# Mutating a nanobody against a helix-turn-helix conjugative transposon-like domain-containing protein

The target, from Eubacteriales: MVPEIYQGIVAYQSGDSTAAWTLVQKFTPLLKHYAFILHREDGFEDLQCYFLSLLKTLSLERLSSTSDGAIIKYIAISMHIFVFSLQTSFFRLWLDIIEGGFRL

The starting nanobody, numbered sequentially rather than by an antibody scheme: QVQLQESGGGLVQPGGSLRLSCAASGSISSMINVGWYRQAPGKQRELVAAIIVKDRKVYADSVKGRFTISRDNAKNTVYLQMNSLKPEDTAVYYCTALILEDLEWYWGQGTQVTVSS

Computed backbone of the complex, before any changes:
């Protein structure tokens, strides 16, 4: 039997317009968790946009496992990396000021 | 505390139109994601239409071209315009929303739509 999350992602990638809604609803606890960590204006909306983009571009045939647990773990790791990258961009700006160069 | 209240249901002939409304209590309660579900007797509840992030609208295949979801953020209200209604659209219609202030999903009590000659 094909796992429920895997089936939802296949539908989403195949153009089922309602699959996006279902996936967001199912992953709301994860998105909420990172929205609280990120703690910024429009944080949840940005995470939702990233989440949907991640699932749209995921290479399903490259997954070593299609179990719901494996897919959830992959998504959680990707969300963690995304949140960390957003937080470090603030630190990057501070470094640019100290070095006296706005080369970017 | 957030409460969702549907209105606009009723009896209509085939080919007719109805406009459903769903209002969230509290003038500061921002709806992030909003959607309409329906449940006909003996059937599972199904998504009809929704607005997700960046005003992306999604529709069930059975209602595309006939139903239009919209929202008025100033009134904290979501609408479902239902045109060219069919007997198979007969159901209780429920709104649901994810609320920005607590990131929780809320459901309305439902409004009956009956399409019959």
């Amino acid at each position: 039997m094909v796992p429920e999350i895997y089936q939802g992602i296949v539908a989403y990638q195949s153009g089922d317009s309602t699959a996006a809604w279902t996936l967001v609803q199912k992953f709301t606890p994860l998105l909420k968790h990172y929205a609280f960590i990120l703690h910024r204006e429009d944080g949840f909306e940005d995470l939702q946009c990233y989440f949907l983009s991640l699932l749209k571009t995921l290479s399903l045939e490259r997954l070593s496992s299609t179990s719901d647990g494996a897919i959830i773990k992959y998504i959680a790791i990707s969300m963690h990396i995304f949140v960390f990258s957003l937080q470090t961009s603030f630190f990057r700006l501070w470094l640019d000021i100290i070095e006296g160069g706005f080369r970017l | 505390q957030v409460q969702l209240q549907e209105s606009g249901g009723g009896l209509v002939q085939p080919g007719g139109s109805l406009r459903l409304s769903c209002a969230a209590s509290g003038s500061i309660s921002s709806m992030i994601n909003v959607g309409w579900y329906r449940q006909a007797p003996g059937k599972q509840r199904e998504l009809v239409a929704a607005i997700i992030v960046k005003d992306r609208k999604v529709y069930a295949d059975s209602v595309k071209g006939r139903f239009t979801i919209s929202r008025d953020n100033a009134k904290n209200t979501v609408y479902l315009q239902m045109n060219s209604l069919k007997p198979e659209d007969t159901a209780v219609y429920y709104c649901t929303a994810l609320i920005l202030e607590d990131l929780e999903w809320y459901w309305g009590q439902g409004t009956q739509v009956t399409v019959s000659s």

All structures and binding effects described here were predicted by computation, not measured in a laboratory.

## Variant 1: Y59F

The binder's Y59, in CDR2, only grazed target residues S17 and T18. Once Y59F was introduced, the nanobody became a tighter binder in the prediction, and this variant became the working design. F59 grazed the same residues, while the binder's N33 lost its packing against target W21. These contacts did not explain why removing the hydroxyl helped.

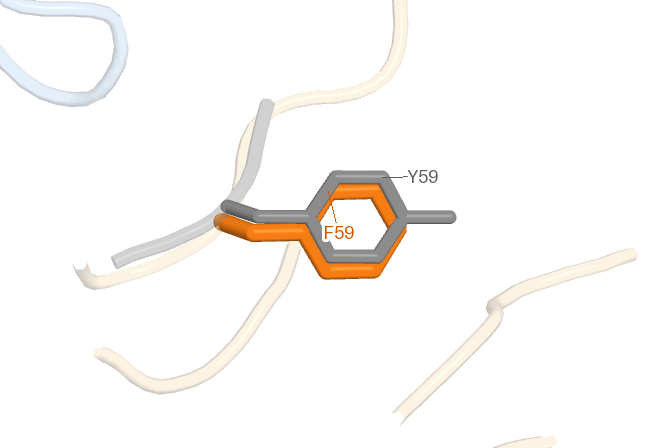
Y59F, with the old side chain gray and the new one orange; target residues, blue in the close-ups, are too distant to appear here. Dashes in these pictures mark polar contacts in a single prediction; only those that persist from model to model count as bonds in the text.

## Variant 2: L100E

L100, in the binder's CDR3, had no stable contact with the target. Carrying L100E, the binder was predicted to attach with about equal firmness, so the mutation was set aside. The glutamate lay near the target's like-charged D42 and E45, while binder I32 gained contact with E45 and N33 regained target W21. Any repulsion was apparently mild or offset.

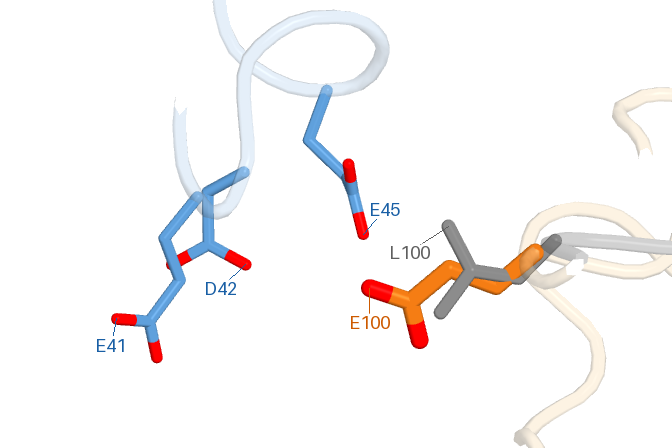
L100E with target residues E41, D42 and E45.

## Variant 3: V34M and L100E

This variant paired L100E with a mutation at the binder's V34, a CDR1 residue that brushed target W21. Adding both was expected to make binding essentially no different, and neither was kept. M34 stayed marginal and E100 found no lasting partner, although binder N33 again met W21. Both mutated side chains probably contributed little to the interface.

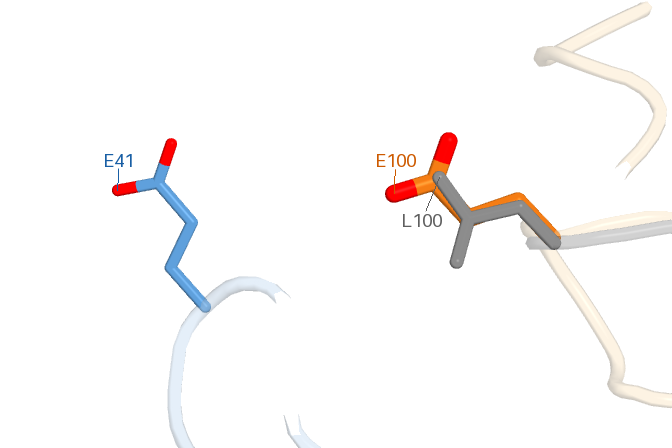
L100E with target residue E41.

## Variant 4: K54R

The binder's K54, in CDR2, rested against target C49. K54R was computed to be roughly binding-neutral and was not retained. Arginine kept that contact and added salt bridges to target E45 and D46. Exposed charge pairs often barely repay the cost of displacing water, which may have been the case here.

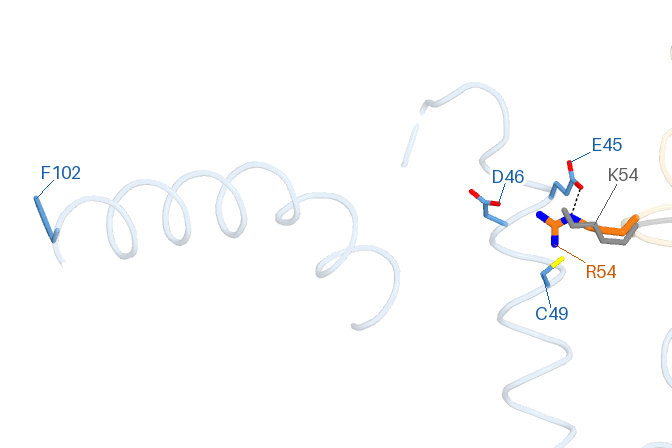
K54R with target residues E45, D46, C49 and F102.

## Variant 5: G35Y

G35, in the binder's CDR1, made slight contact with target W21. Once G35Y was introduced, the nanobody became a far weaker binder in the prediction, and the mutation was discarded. The complex could not be modelled reliably. Glycine has no side chain, so tyrosine probably filled space that W21 needed.

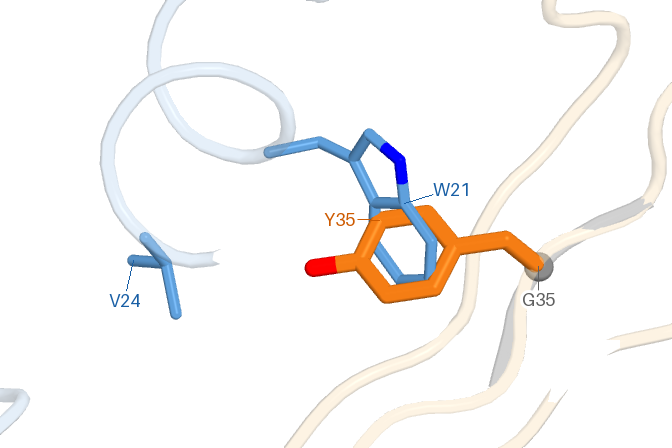
G35Y laid onto the working design's pose, with target W21 and V24.

## Variant 6: T96Y

The binder's T96, at the base of CDR3, lay against target W21. Carrying T96Y, the binder was predicted to attach far less firmly, so threonine stayed. No dependable binding arrangement emerged. A large ring in place of a compact side chain likely crowded the tryptophan.

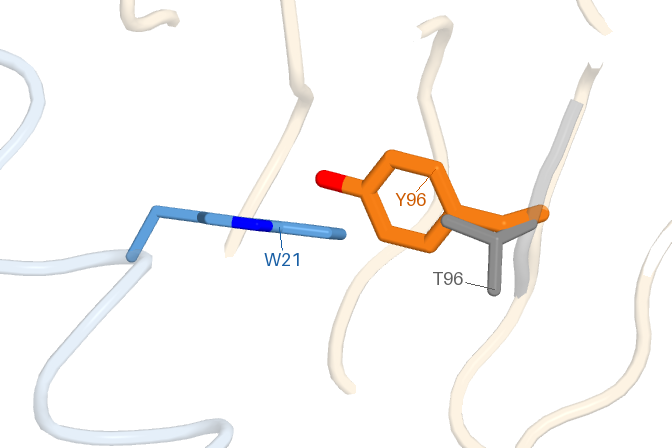
T96Y laid onto the working design's pose, with target W21.

## Variant 7: G35Q and L98M

Here the binder's G35, beside target W21, was mutated together with CDR3's L98, which contacted target F44. Adding G35Q and L98M was expected to make binding much weaker, and both were dropped. The binder's placement became uncertain. Crowding at position 35 would fit the tyrosine result, but the two mutations' effects could not be separated.

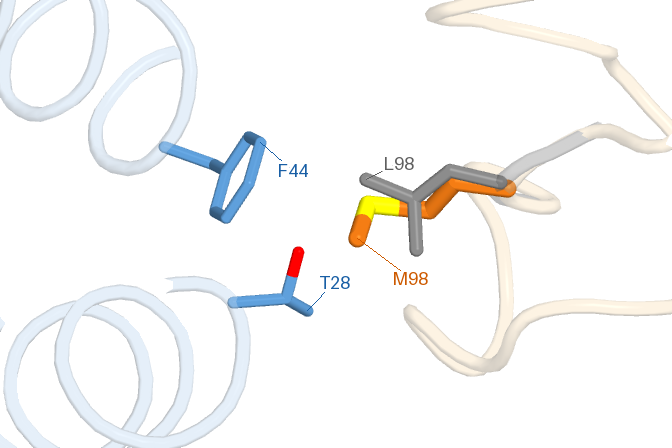
L98M laid onto the working design's pose, with target T28 and F44.

## Variant 8: L98R

The binder's L98 formed a hydrophobic contact with target F44. L98R was a large predicted loss for binding and was rejected. With no trustworthy model of the complex, the reason remained an inference: arginine probably brought charge into a nonpolar contact, close to the target's positive K32.

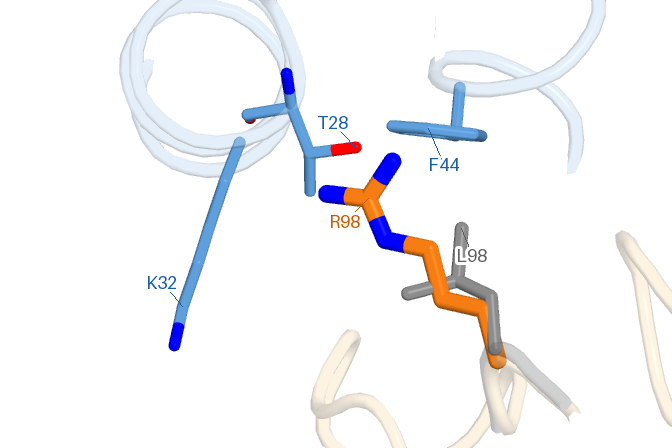
L98R laid onto the working design's pose, with target T28, K32 and F44.

## Variant 9: E104I

E104, in the binder's CDR3, formed a salt bridge with target K32. Once E104I was introduced, the modelled nanobody became a far weaker binder, so glutamate stayed. Isoleucine scarcely reached K32 and could not balance its charge. Unlike the salt bridges added by K54R, this one appeared to matter greatly.

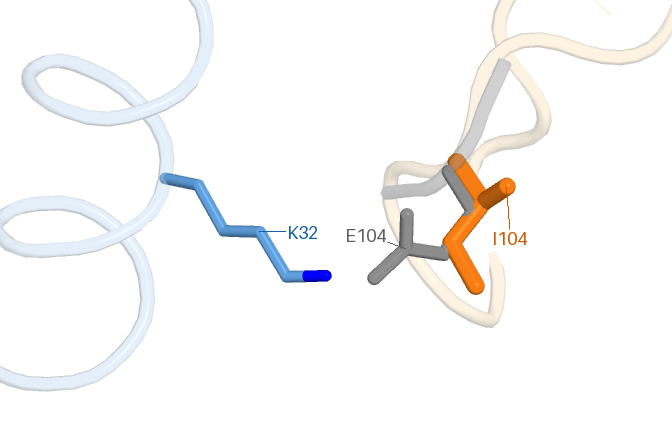
E104I with target residue K32.

## Variant 10: I51A and L100F

The binder's I51, in CDR2, skimmed target W21, and L100 had no consistent partner. Carrying I51A and L100F, the binder was predicted to attach less firmly, and neither was kept. A51 still skimmed W21, and F100 only brushed target E41. Binder N33 regained W21, but V53 and K54 lost target E45 and C49, respectively. Removing isoleucine's bulk may have unsettled CDR2, though L100F could also have been responsible.

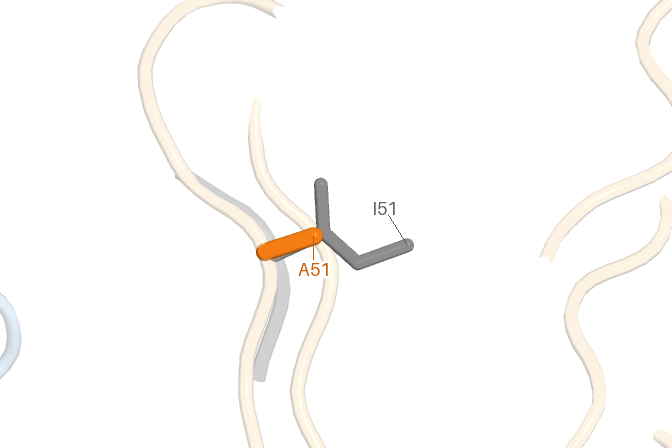
I51A, with no target residue close enough to be drawn.

## Variant 11: A50G and L100E

The binder's A50, in CDR2, sat against target W21, while L100 lacked a regular contact. Adding A50G and L100E was expected to make binding tighter, and both entered the working design.

G50 hardly touched W21, and E100 had no stable partner. Binder I52 gained target A20 and I32 gained target E45, while V53 lost E45 and K54 lost target C49. Since L100E alone had been neutral, A50G was the likelier cause. Removing a methyl group may have let W21 settle more comfortably against the binder.

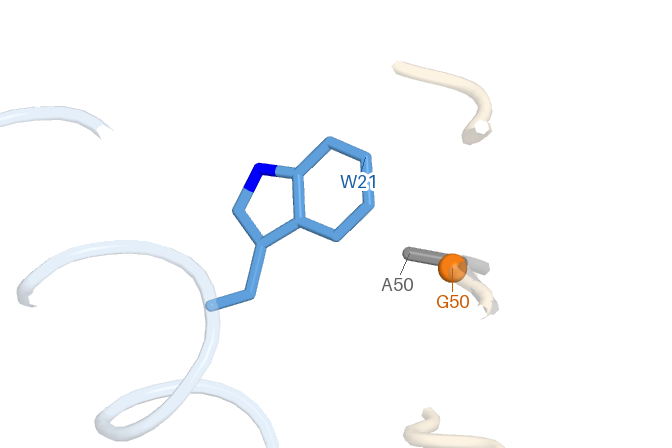
A50G with target residue W21.

## Variant 12: V53A and F59Y

In the binder's CDR2, V53 contacted target Q48 and C49, and F59 now made a backbone hydrogen bond to target S17. V53A with the reversion F59Y was computed to be about binding-neutral, leaving the working design unchanged. A53 kept only Q48, and binder K54 gained target E45. Y59 preserved the hydrogen bond, which needs no particular side chain. The mutations may each have done little, or may have cancelled out.

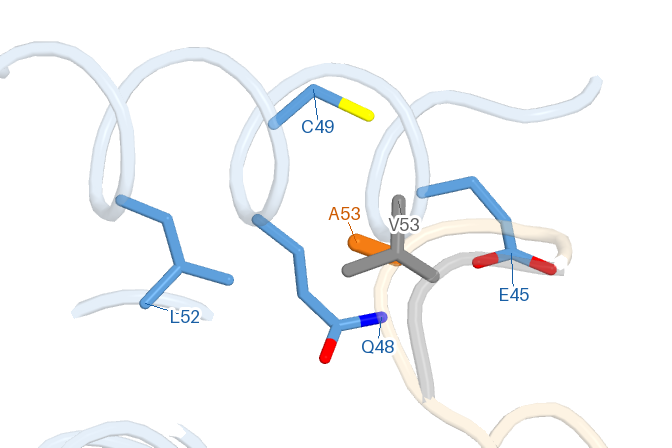
V53A with target residues E45, Q48, C49 and L52.

## Variant 13: V58I

The binder's V58, in CDR2, leaned on target S17. Once V58I was introduced, the nanobody became neither a clearly tighter nor a weaker binder in the prediction, so valine stayed. The longer isoleucine also reached target T18 and W21, but binder I52 lost target A20. One contact may simply have been traded for others.

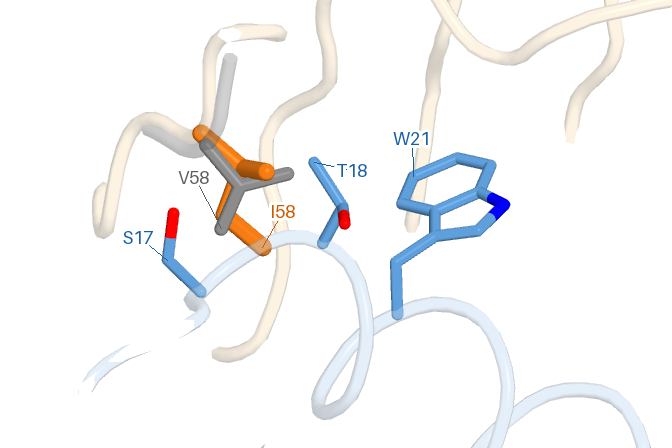
V58I with target residues S17, T18 and W21.

## Variant 14: V53G

The binder's V53 still rested on target Q48 and C49. Carrying V53G, the binder was predicted to attach more firmly, and this became the working design. G53 itself only grazed target E45 and Q48, but three binder neighbors gained target contacts: I52 with Q48, R56 with L52, and V58 with W21.

Glycine's lack of bulk or its backbone freedom probably let CDR2 fit more closely. Alanine may not have gone far enough, although it had been tested only alongside F59Y.

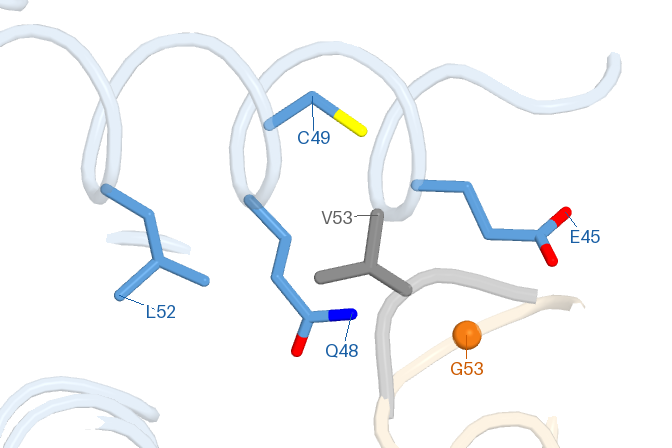
V53G with target residues E45, Q48, C49 and L52.

## Variant 15: V58I and T96S

The binder's V58 now contacted target S17 and W21, and T96 also lay against W21. Adding V58I and T96S was expected to leave binding about the same, and neither was adopted. I58 added target T18, while S96 drew back from W21. Position 96 seemed to tolerate shrinking far better than enlargement, though V58I could have masked a small cost.

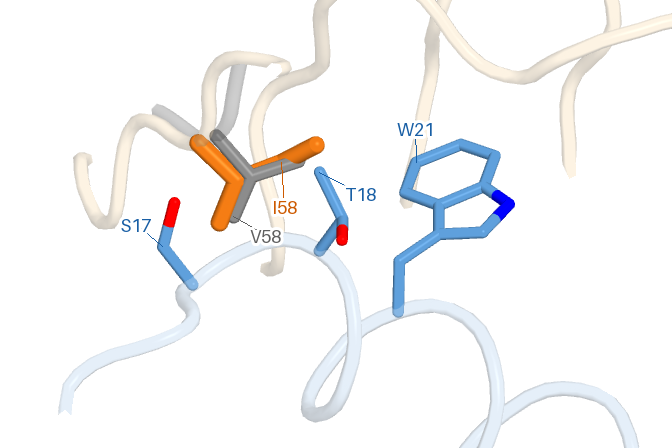
V58I with target residues S17, T18 and W21.

## Variant 16: G50N

The binder's G50 had only a faint contact with target W21. G50N was a large predicted loss for binding, and glycine was retained. Asparagine pressed against W21, binder V58 shifted from W21 to target T18, and binder F59 lost its hydrogen bond to target S17. The larger, polar side chain probably wedged the surfaces apart, consistent with both alanine and asparagine faring worse than glycine.

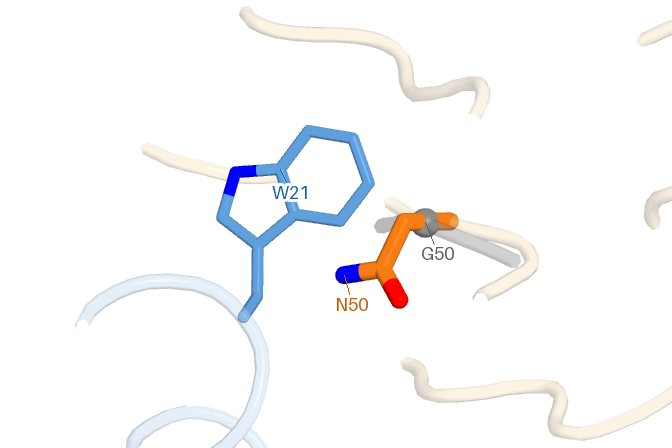
G50N with target residue W21.

## Variant 17: G35Y

The binder's G35, still just within reach of target W21, was mutated in a working design that now held G50 and G53. Once G35Y was introduced, the nanobody again became a far weaker binder in the prediction, and the mutation was dropped. No reliable complex was obtained. Trimming CDR2 had apparently not made room for tyrosine here.

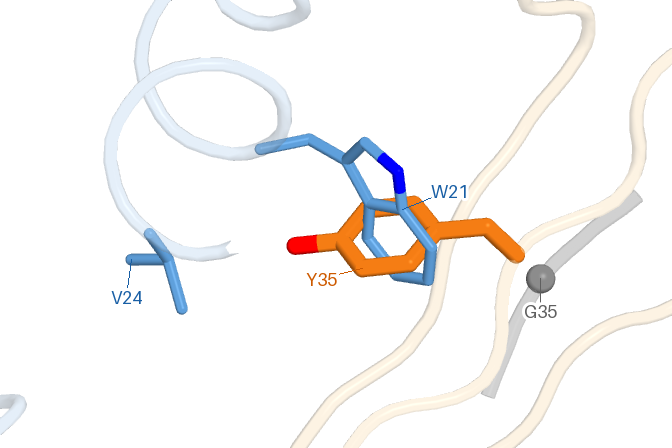
G35Y laid onto the working design's pose, with target W21 and V24.

## The final design

The best design was variant 14, carrying A50G, V53G, Y59F and L100E. It was predicted to bind far better than the starting nanobody, and its interface was modelled with confidence.

Its sequence: QVQLQESGGGLVQPGGSLRLSCAASGSISSMINVGWYRQAPGKQRELVAGIIGKDRKVFADSVKGRFTISRDNAKNTVYLQMNSLKPEDTAVYYCTALIEEDLEWYWGQGTQVTVSS

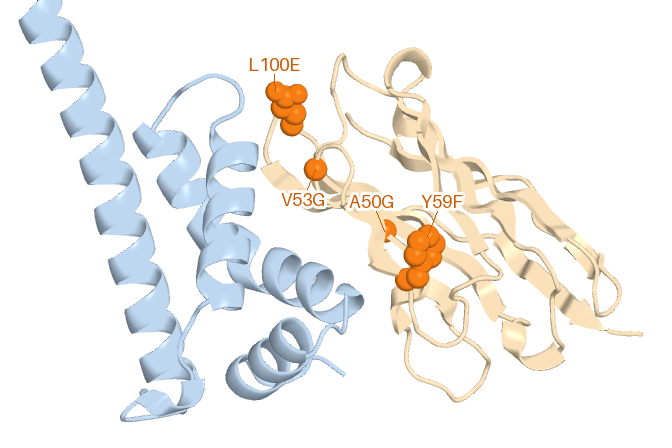
The final complex, with the target pale blue, the binder pale orange and the side chains that differ from the start as orange spheres.

## What this target wants from a binder

The predictions favored a binder that surrounded target W21 while leaving it room. Binder N33, Y37, L47, I52, V58, T96 and W105 lined this site, mostly with nonpolar or aromatic surfaces. Glycine was preferred at binder positions 35 and 50, and a small side chain at 96.

A second hydrophobic patch joined binder I32, L98 and L103 to target F44, and the acidic binder E104 paired with target K32. Hydrogen bonds ran from binder Y37 to target W21 and Q25, W105 to T28, N33 to Q48, R56 to Y12, and the F59 backbone to S17. These bonds were not tested individually.

The predictions also favored glycine at binder position 53 and, for unclear reasons, phenylalanine at 59, while conservative changes at 54 and 58 made little difference. They disfavored bulk at 35, 50 or 96, arginine at 98, and losing the salt bridge at 104. Against this target, making room improved predicted binding more than lengthening side chains to add contacts.